The starting design was an antibody Fv modelled against the FMN reductase (NADH) NtaB from Vibrionaceae.

Target sequence, possibly one domain of the protein: MSKDYKNALSCFATGVAVITTRHNNVDYGLTCSSFNSVSINPALVLWSLNHGSSTKAPIVESNGYTVSILAADQADLAMKFCLGDHEQRFEGVPVVRAPSGRAIIEGAIAWFDCELHESIPAGDHDIMLGHVQKYASKTGEGLVFERSRFGVVQHLVTS

Starting design: VH: QVQLQESGPGLVKPSETLSLTCTVSGGSIGSSSNGWSWIRQHPGKGLEWIGYIFSDGSTYYNPSLKSRVTISVDTSKNQFSLKLSSVTAADTAVYYCAGNKALMDLNFLGFMYVWGQGTTVTVSS VL: DIQMTQSPSSLSASVGDRVTITCRASQSISNLLNWYQQKPGKAPKLLIYANKLLQSGVPSRFSGSGSGTDFTLTISSLQPEDFATYYCQQSNLSGAAFGQGTKVEIK

A model of the two together, with the target as the first chain:
């Protein structure tokens, strides 16, 4: 079940996000493909955090996180925040600051600056429900993840 | 910080089962951000991946060895193990265990960031 | 299965030389390629992951390039400690195959 189940899940194409937080003047970040909208009023988003992640405590202690939606040319950054050493993830990575002071990955096509609304235990993950305080987007192509591979969007032809 | 050490018999008779254990120190084998591999290297040859296990028990084996390989985790002892059945002289090699940076959520095998020192196994009557 | 083919199988070089080693995948693997170094009698050591990302503690003279099916490891100025065998490895779930290795020897 586990391998076949994970393969089935991977058929659902997603965007790619880097979740960041800042605690005691240290930046933390991890890649996720589970970002989704929840509600417009109030503005709520979610993503799933594995219980073994060292980023959970900083998010809870700082009571928030920022989401950077990666651009099509940022697959290297996605891998760095997925597999790189936590202490070195931000080395050489251009960031700008959200109103909360949390890092935004420079070049991201959108970002959401969130207060932690609720952390909901769900099996081997926590659902990290966030209340969006500020956000922005810009024109650009988003990074896609599908069948365990990075890709881009090609819009359907309507001629 | 994470350190790995292989253990097991260095000499195994043909047709028997090769059994090796890798002990993990300086980290938890149950971490979801890690996976665990066995690799071997025949005398004078390159690296051959044997198989891989995620912390959730999911296994991936080299197809050429799949029918003879079992990899398992013992979280209470912070160990993972290799069993290779029905060995022949062709299974003589240095056996390495390795820790992978992997992400179960993205189903990546990742890379082997830490390796054991290797243990030589000779299959001989 | 994805097969990884390295070239050359061996090369001789002098300290200070620029060295390049190539790795070809039988089908596209995006950026899911790693490079390892192995010295005689020692376990392999990770140099580069995800094609271009240096592992902690690896000198900047090592770099990775390429995409899709064709990848290159470059050592910009070879040092005495760099004489070793180098392996590429693809890391997606369809196979964790290693290349056959490239031995870099003292000229």
């Amino acid at each position: 079940m586990s391998k076949d189940y994970k393969n089935a899940l991977s058929c659902f194409a997603t965007g790619v996000a880097v979740i960041t937080t800042r605690h005691n003047n240290v930046d933390y970040g991890l890649t996720c493909s589970s970002f989704n909208s929840v509600s417009i009023n109030p503005a709520l988003v979610l993503w799933s955090l594995n219980h073994g992640s060292s980023t959970k405590a900083p998010i809870v202690e700082s009571n928030g996180y920022t989401v950077s939606i990666l651009a099509a040319d940022q697959a290297d950054l996605a891998m760095k925040f997925c597999l790189g050493d936590h202490e070195q993830r931000f080395e050489g990575v251009p960031v700008v600051r959200a109103p909360s002071g949390r890092a935004i990955i420079e070049g991201a096509i959108a970002w959401f600056d969130c207060e932690l609304h609720e952390s909901i235990p769900a099996g081997d993950h926590d659902i990290m429900l966030g209340h969006v305080q500020k956000y922005a987007s810009k024109t650009g192509e988003g990074l896609v993840f599908e069948r365990s591979r990075f890709g881009v969007v090609q819009h359907l032809v309507t001629s | 910080q994470v350190q790995l050490q292989e253990s097991g018999p260095g000499l195994v008779k043909p047709s028997e089962t090769l059994s090796l254990t890798c002990t993990v120190s300086g980290g938890s084998i149950g971490s979801s951000s890690n996976g665990w591999s066995w690799i071997r290297q025949h005398p004078g040859k390159g690296l051959e991946w044997i198989g891989y296990i995620f912390s959730d028990g999911s296994t991936y084996y080299n197809p050429s060895l799949k029918s003879r390989v079992t990899i398992s985790v013992d979280t209470s002892k912070n160990q993972f193990s290799l069993k290779l059945s029905s060995v022949t002289a062709a299974d003589t090699a240095v056996y390495y265990c390795a820790g992978n940076k992997a992400l179960m959520d993205l189903n990546f095998l990742g890379f082997m960031y830490v390796w054991g020192q290797g243990t030589t196994v000779t299959v001989s009557s | 299965d994805i097969q990884m083919t390295q070239s050359p199988s061996s090369l001789s070089a002098s300290v200070g030389d620029r060295v390049t080693i190539t790795c070809r995948a039988s089908q596209s693997i995006s950026n899911l390629l790693n490079w390892y170094q192995q010295k005689p009698g020692k376990a392999p050591k990770l140099l580069i992951y995800a094609n271009k990302l240096l592992q902690s503690g690896v000198p900047s003279r090592f770099s990775g390039s390429g995409s899709g099916t064709d990848f290159t490891l470059t050592i910009s100025s070879l040092q005495p400690e760099d004489f070793a065998t180098y392996y590429c490895q693809q890391s997606n779930l369809s196979g964790a195959a290693f290349g056959q290795g490239t031995k870099v020897e003292i000229k």

H: and L: mark the binder's heavy and light chains, and target residues have no prefix. Numbering is sequential along each chain. All structures and binding outcomes here were predicted by computer, and none was measured.

CDR-H3 laid hydrophobic side chains against M79, C82, L83 and F145, while CDR-H2 met the N-terminal helix at S2, K3 and K6. The light chain covered the helix around M79 and the loop after it.

## Design 1: H:D56H and H:S58R

With H:D56H and H:S58R in CDR-H2, predicted affinity was far lower than at the start. The aspartate had formed a salt bridge with K6, and the serine a hydrogen bond with S2. No reliable pose emerged, but removing an acid and adding a base beside a lysine-bearing helix was plausibly unfavorable.

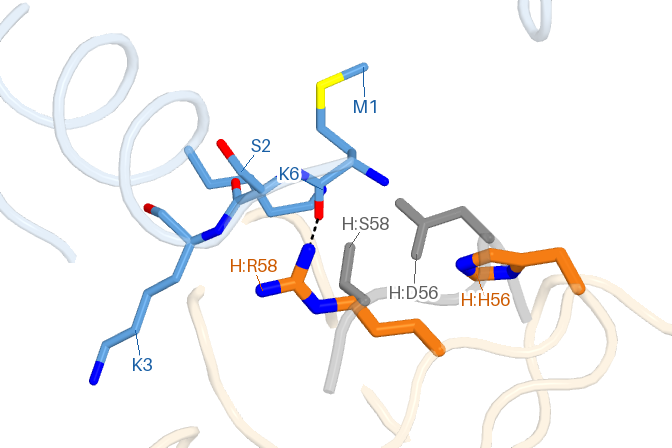
H:S58R and H:D56H near S2, K3 and K6, with old side chains gray, new ones orange and target residues blue. Dashes in these pictures mark polar contacts in a single prediction; a bond that most other predictions lack is treated as absent in the text.

## Design 2: H:S58R and L:S56Q

Pairing H:S58R with L:S56Q in CDR-L2 had a strongly negative predicted effect. The serines had hydrogen-bonded to S2 and Q88, respectively, and their replacements could not be placed with confidence. Arginine near K3 and K6 was again a suspect, though it was never tested alone.

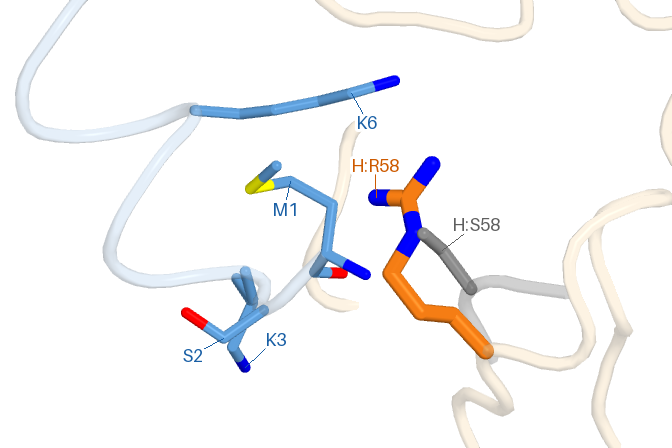
H:S58R beside S2, K3 and K6.

## Design 3: H:S32N and L:Y49Q

The Fv carrying H:S32N in CDR-H1 and L:Y49Q in the framework was predicted to bind far worse. H:S32 had hydrogen-bonded to N50, and L:Y49 had rested against L83 and G84. Glutamine may have been a poor substitute for that flat ring, but the pose was too uncertain to show it.

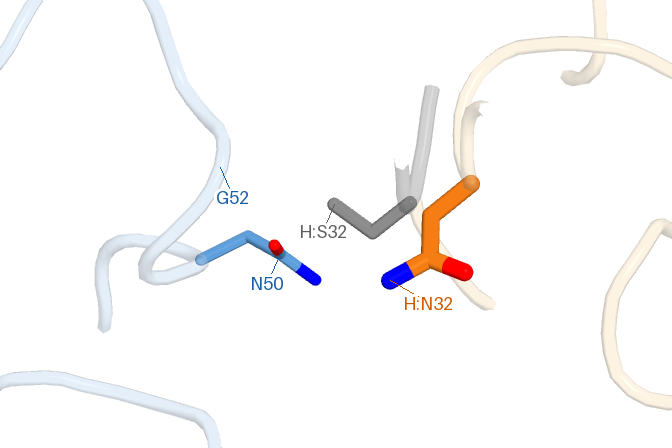
H:S32N with N50 and G52.

## Design 4: H:S58W and H:D105L

H:S58W in CDR-H2 and H:D105L in CDR-H3 were together expected to reduce affinity. They replaced the hydrogen-bond partners of S2 and H125 with largely hydrophobic side chains. Lost polar pairing was a possible cause, although there was no dependable pose to check.

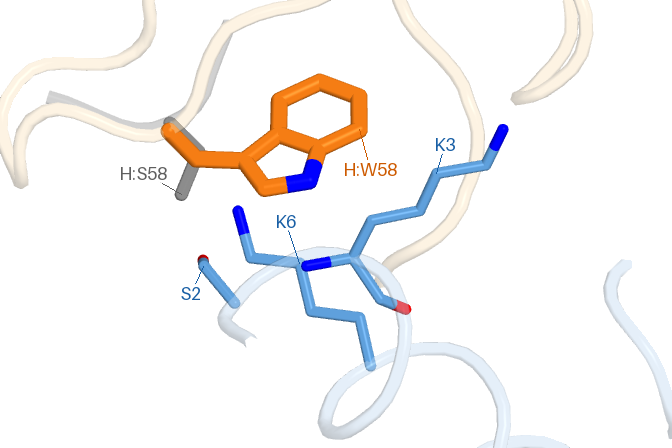
H:S58W near S2, K3 and K6.

## Design 5: H:A102Y and L:Y49I

Predicted affinity was much lower with H:A102Y in CDR-H3 and L:Y49I, so the start remained the working design. The alanine had only grazed L83, while L:Y49 had covered L83 and G84. The new arrangement was unresolved; added bulk beside this loop and loss of the framework ring could each have mattered.

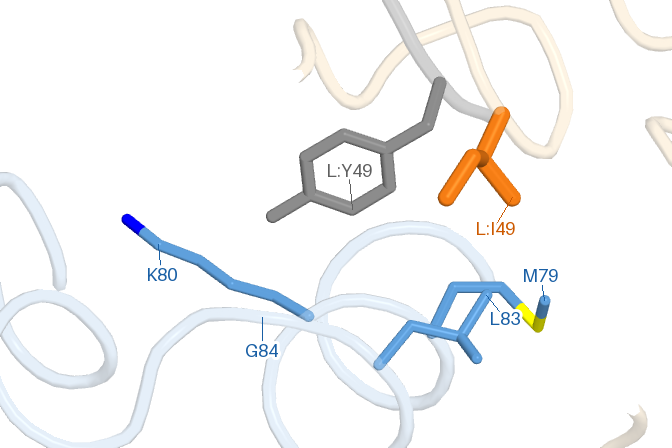
L:Y49I with M79, K80, L83 and G84.

## Design 6: H:L103V and H:L106F

With H:L103V and H:L106F in CDR-H3, predicted affinity was far higher, and this became the working design. H:V103 kept the contact with C82 and added L83. Where H:L106 had met F145, H:F106 also reached T31, C32 and S33, suggesting that a broad ring filled this surface better than a branched chain.

Elsewhere, H:N107 traded packing against K6 for a hydrogen bond to S148, and L:K52 gained a salt bridge with D76. Neither edit could be credited alone.

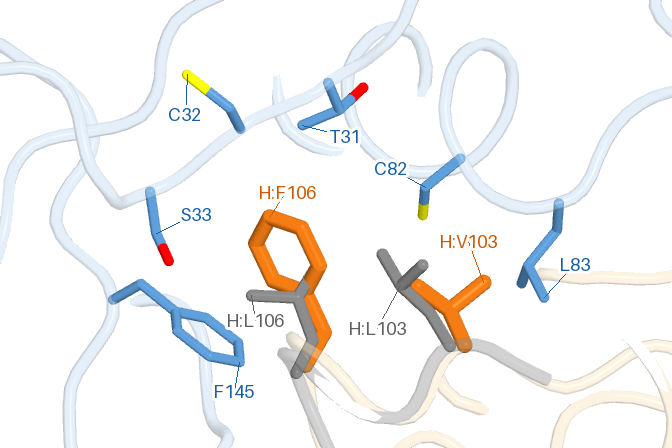
H:L106F and H:L103V among T31, C32, S33, C82, L83 and F145.

## Design 7: H:N107Y and H:F111Y

Adding H:N107Y and H:F111Y to CDR-H3 of the working design had a large negative predicted effect. H:Y111 lay against L83 as the phenylalanine had. H:Y107 contacted L9 and F145 but gave up the asparagine's hydrogen bonds to S148 and the K6 backbone. H:F106 also left T31, C32 and S33, perhaps displaced by its larger neighbor.

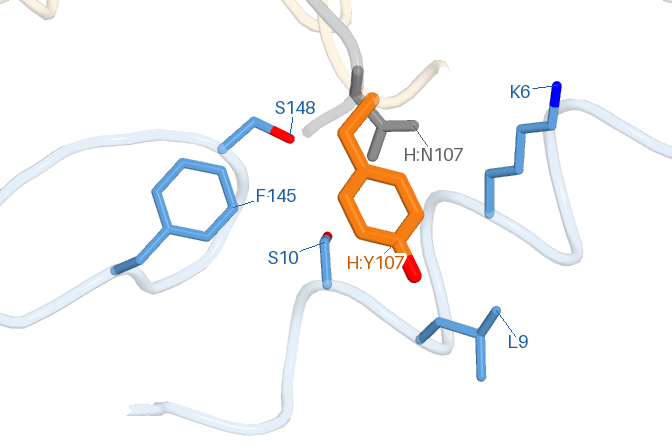
H:N107Y with K6, L9, F145 and S148.

## Design 8: H:A102G and L:S94N

H:A102G in CDR-H3 and L:S94N in CDR-L3 were expected to enhance affinity, and both joined the working design. L:S94 had only brushed K3, whereas the longer asparagine hydrogen-bonded to it. H:A102 had no lasting contact by this stage, and glycine just skimmed L83.

Nearby, H:F106 gained contact with C82 and H:F108 with L83. Glycine may have let the loop settle closer, but its contribution could not be separated from that of the new hydrogen bond.

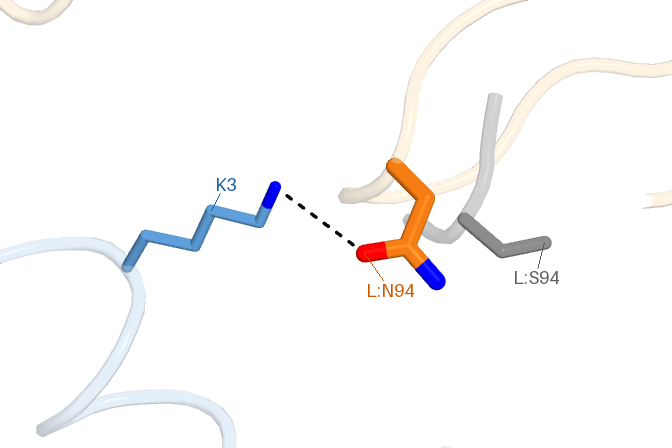
L:S94N beside K3.

## Design 9: H:F106D and L:I29V

The design combining H:F106D with L:I29V in CDR-L1 was predicted to bind much worse. The ring had spanned T31, C32, S33, C82 and F145; aspartate made only glancing contact with K6 and F145. The pose shifted, and H:F108 left M79. Neither L:I29 nor L:V29 engaged the target steadily, so exchanging the ring for a small charged group seemed the likelier cause.

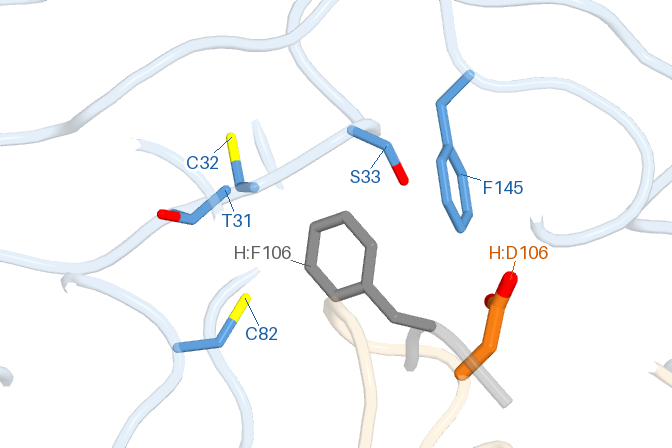
H:F106D with T31, C32, S33, C82 and F145.

## Design 10: H:F106L and L:N94K

H:F106L with L:N94K gave far lower predicted affinity. Leucine retained C82 and F145 but fell short of T31, C32 and S33. L:K94 lost the hydrogen bond to K3, possibly because the lysines repelled each other, and L:S30 lost its bond to the F150 backbone. Hydrophobicity alone appeared insufficient to reproduce the ring's coverage, though either edit could have driven the decline.

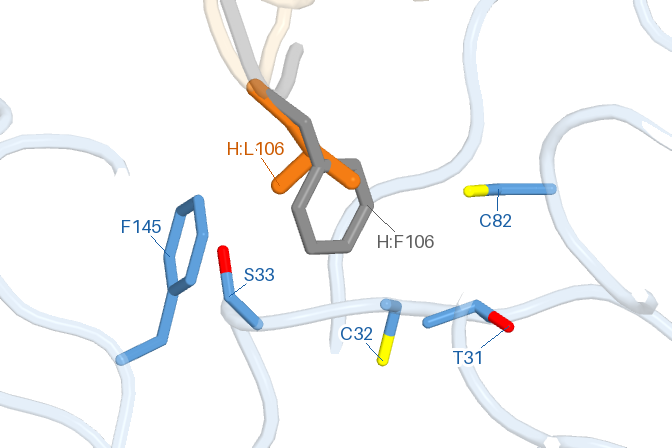
H:F106L near T31, C32, S33, C82 and F145.

## Design 11: L:N31W and L:A50I

For L:N31W in CDR-L1 and L:A50I in CDR-L2, the predicted effect was strongly negative. Both positions stayed against M79, with tryptophan adding F150 and isoleucine adding L83. However, the hydrogen bonds from L:N31 to D76 and from L:S30 to the F150 backbone disappeared, and H:F108 came away from C82 and L83. The larger side chains apparently made their contacts at the expense of existing ones.

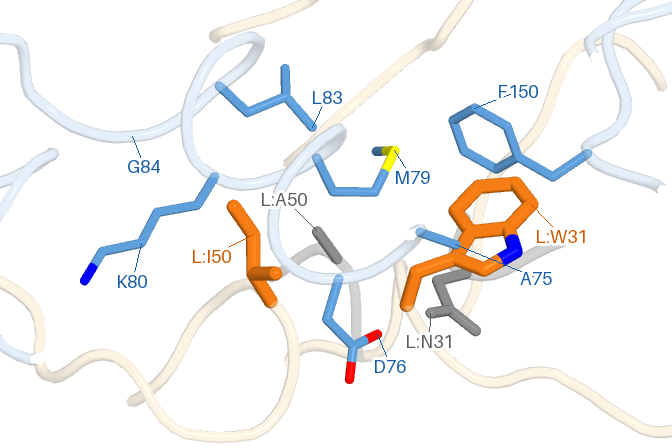
L:N31W and L:A50I among D76, M79, L83 and F150.

## Design 12: H:F108I and L:Y49S

With H:F108I in CDR-H3 and L:Y49S, the Fv was predicted to bind worse. H:F108 had bridged M79, C82, L83, F145 and F150, of which isoleucine kept only M79. Serine no longer reached L83 and G84. New contacts from L:S30 to F150 and from L:N31 to the A75 backbone seemingly could not make up for the missing rings.

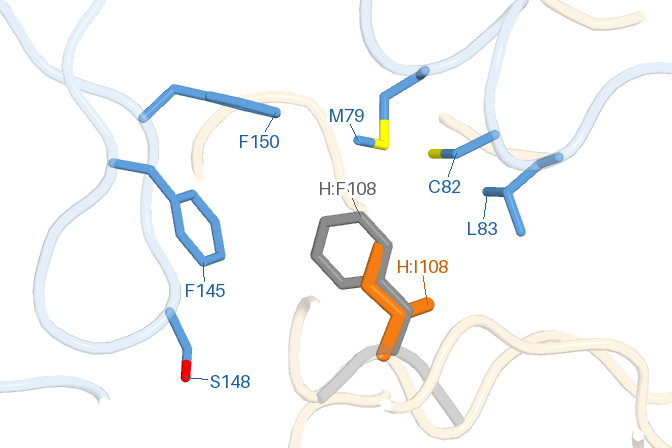
H:F108I with M79, C82, L83, F145 and F150.

## Design 13: H:F106M and H:N107L

The adjacent edits H:F106M and H:N107L were expected to reduce affinity. Methionine abandoned the ring's contacts and merely brushed K6, while leucine leaned on K6 without the hydrogen bond to S148. The binder moved, and H:F108 lost M79 and C82. A rigid ring and its polar neighbor may have helped hold the loop in position.

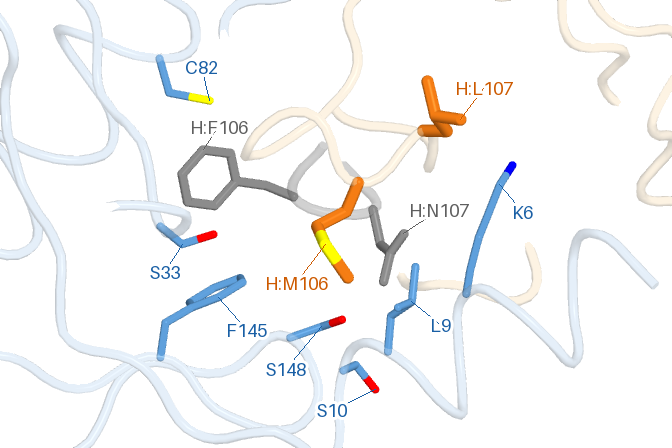
H:F106M and H:N107L near K6, S33, C82, F145 and S148.

## Design 14: H:F106G and L:L93G

Predicted affinity was much lower after H:F106G and the CDR-L3 edit L:L93G. H:G106 offered a backbone hydrogen bond to K6 in place of the ring's broad packing. L:L93 had lain along K3 and K6, whereas glycine scarcely met S148. The pose changed, and H:D105 lost its bond to H125. Removing both side chains probably cost packing and loosened the loops.

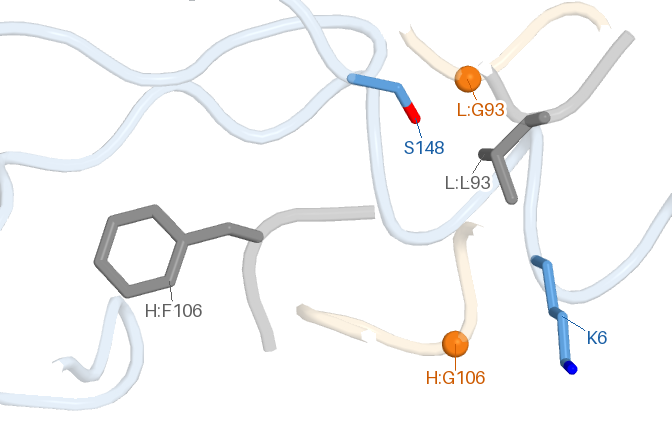
H:F106G and L:L93G with K6 and S148, the old binder overlaid on the new pose.

## The final design

Design 8 was the best overall, carrying H:A102G, H:L103V, H:L106F and L:S94N. It was predicted to bind far better than the start, with moderate confidence in its modelled interface.

Final design: VH: QVQLQESGPGLVKPSETLSLTCTVSGGSIGSSSNGWSWIRQHPGKGLEWIGYIFSDGSTYYNPSLKSRVTISVDTSKNQFSLKLSSVTAADTAVYYCAGNKGVMDFNFLGFMYVWGQGTTVTVSS VL: DIQMTQSPSSLSASVGDRVTITCRASQSISNLLNWYQQKPGKAPKLLIYANKLLQSGVPSRFSGSGSGTDFTLTISSLQPEDFATYYCQQSNLNGAAFGQGTKVEIK

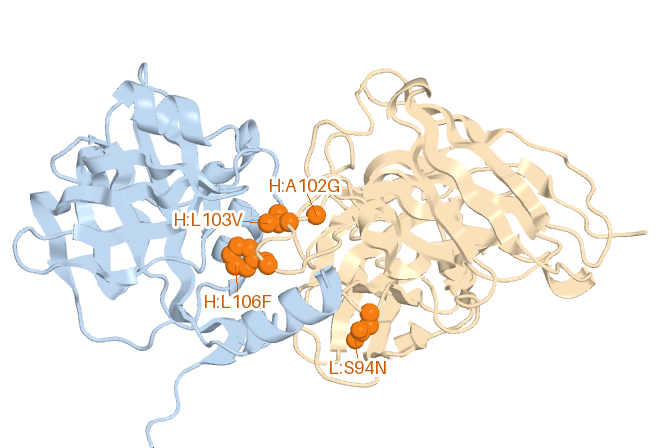
The whole final complex, with the target pale blue, the binder pale orange and side chains that differ from the start as orange spheres.

## What the target wanted

The predictions favored aromatic rings on the largely hydrophobic center of the site: H:F106 across T31, C32, S33, C82 and F145, H:F108 between the M79 helix and F145 and F150, and L:Y49 on L83 and G84. Compact residues accompanied them at H:G102, H:V103 and L:A50.

Around that center, they favored short polar side chains with specific partners: H:N107 with S148, L:N94 with K3, L:N31 with D76 and H:D105 with H125. Opposite charges paired H:D56 with K6, H:K101 with D85 and L:K52 with D76.

They argued against replacing those rings with nonaromatic residues, adding positive charge near K3 and K6, and trading hydrogen bonds for hydrophobic bulk. Because every design changed two positions together, each single-position preference remained an inference.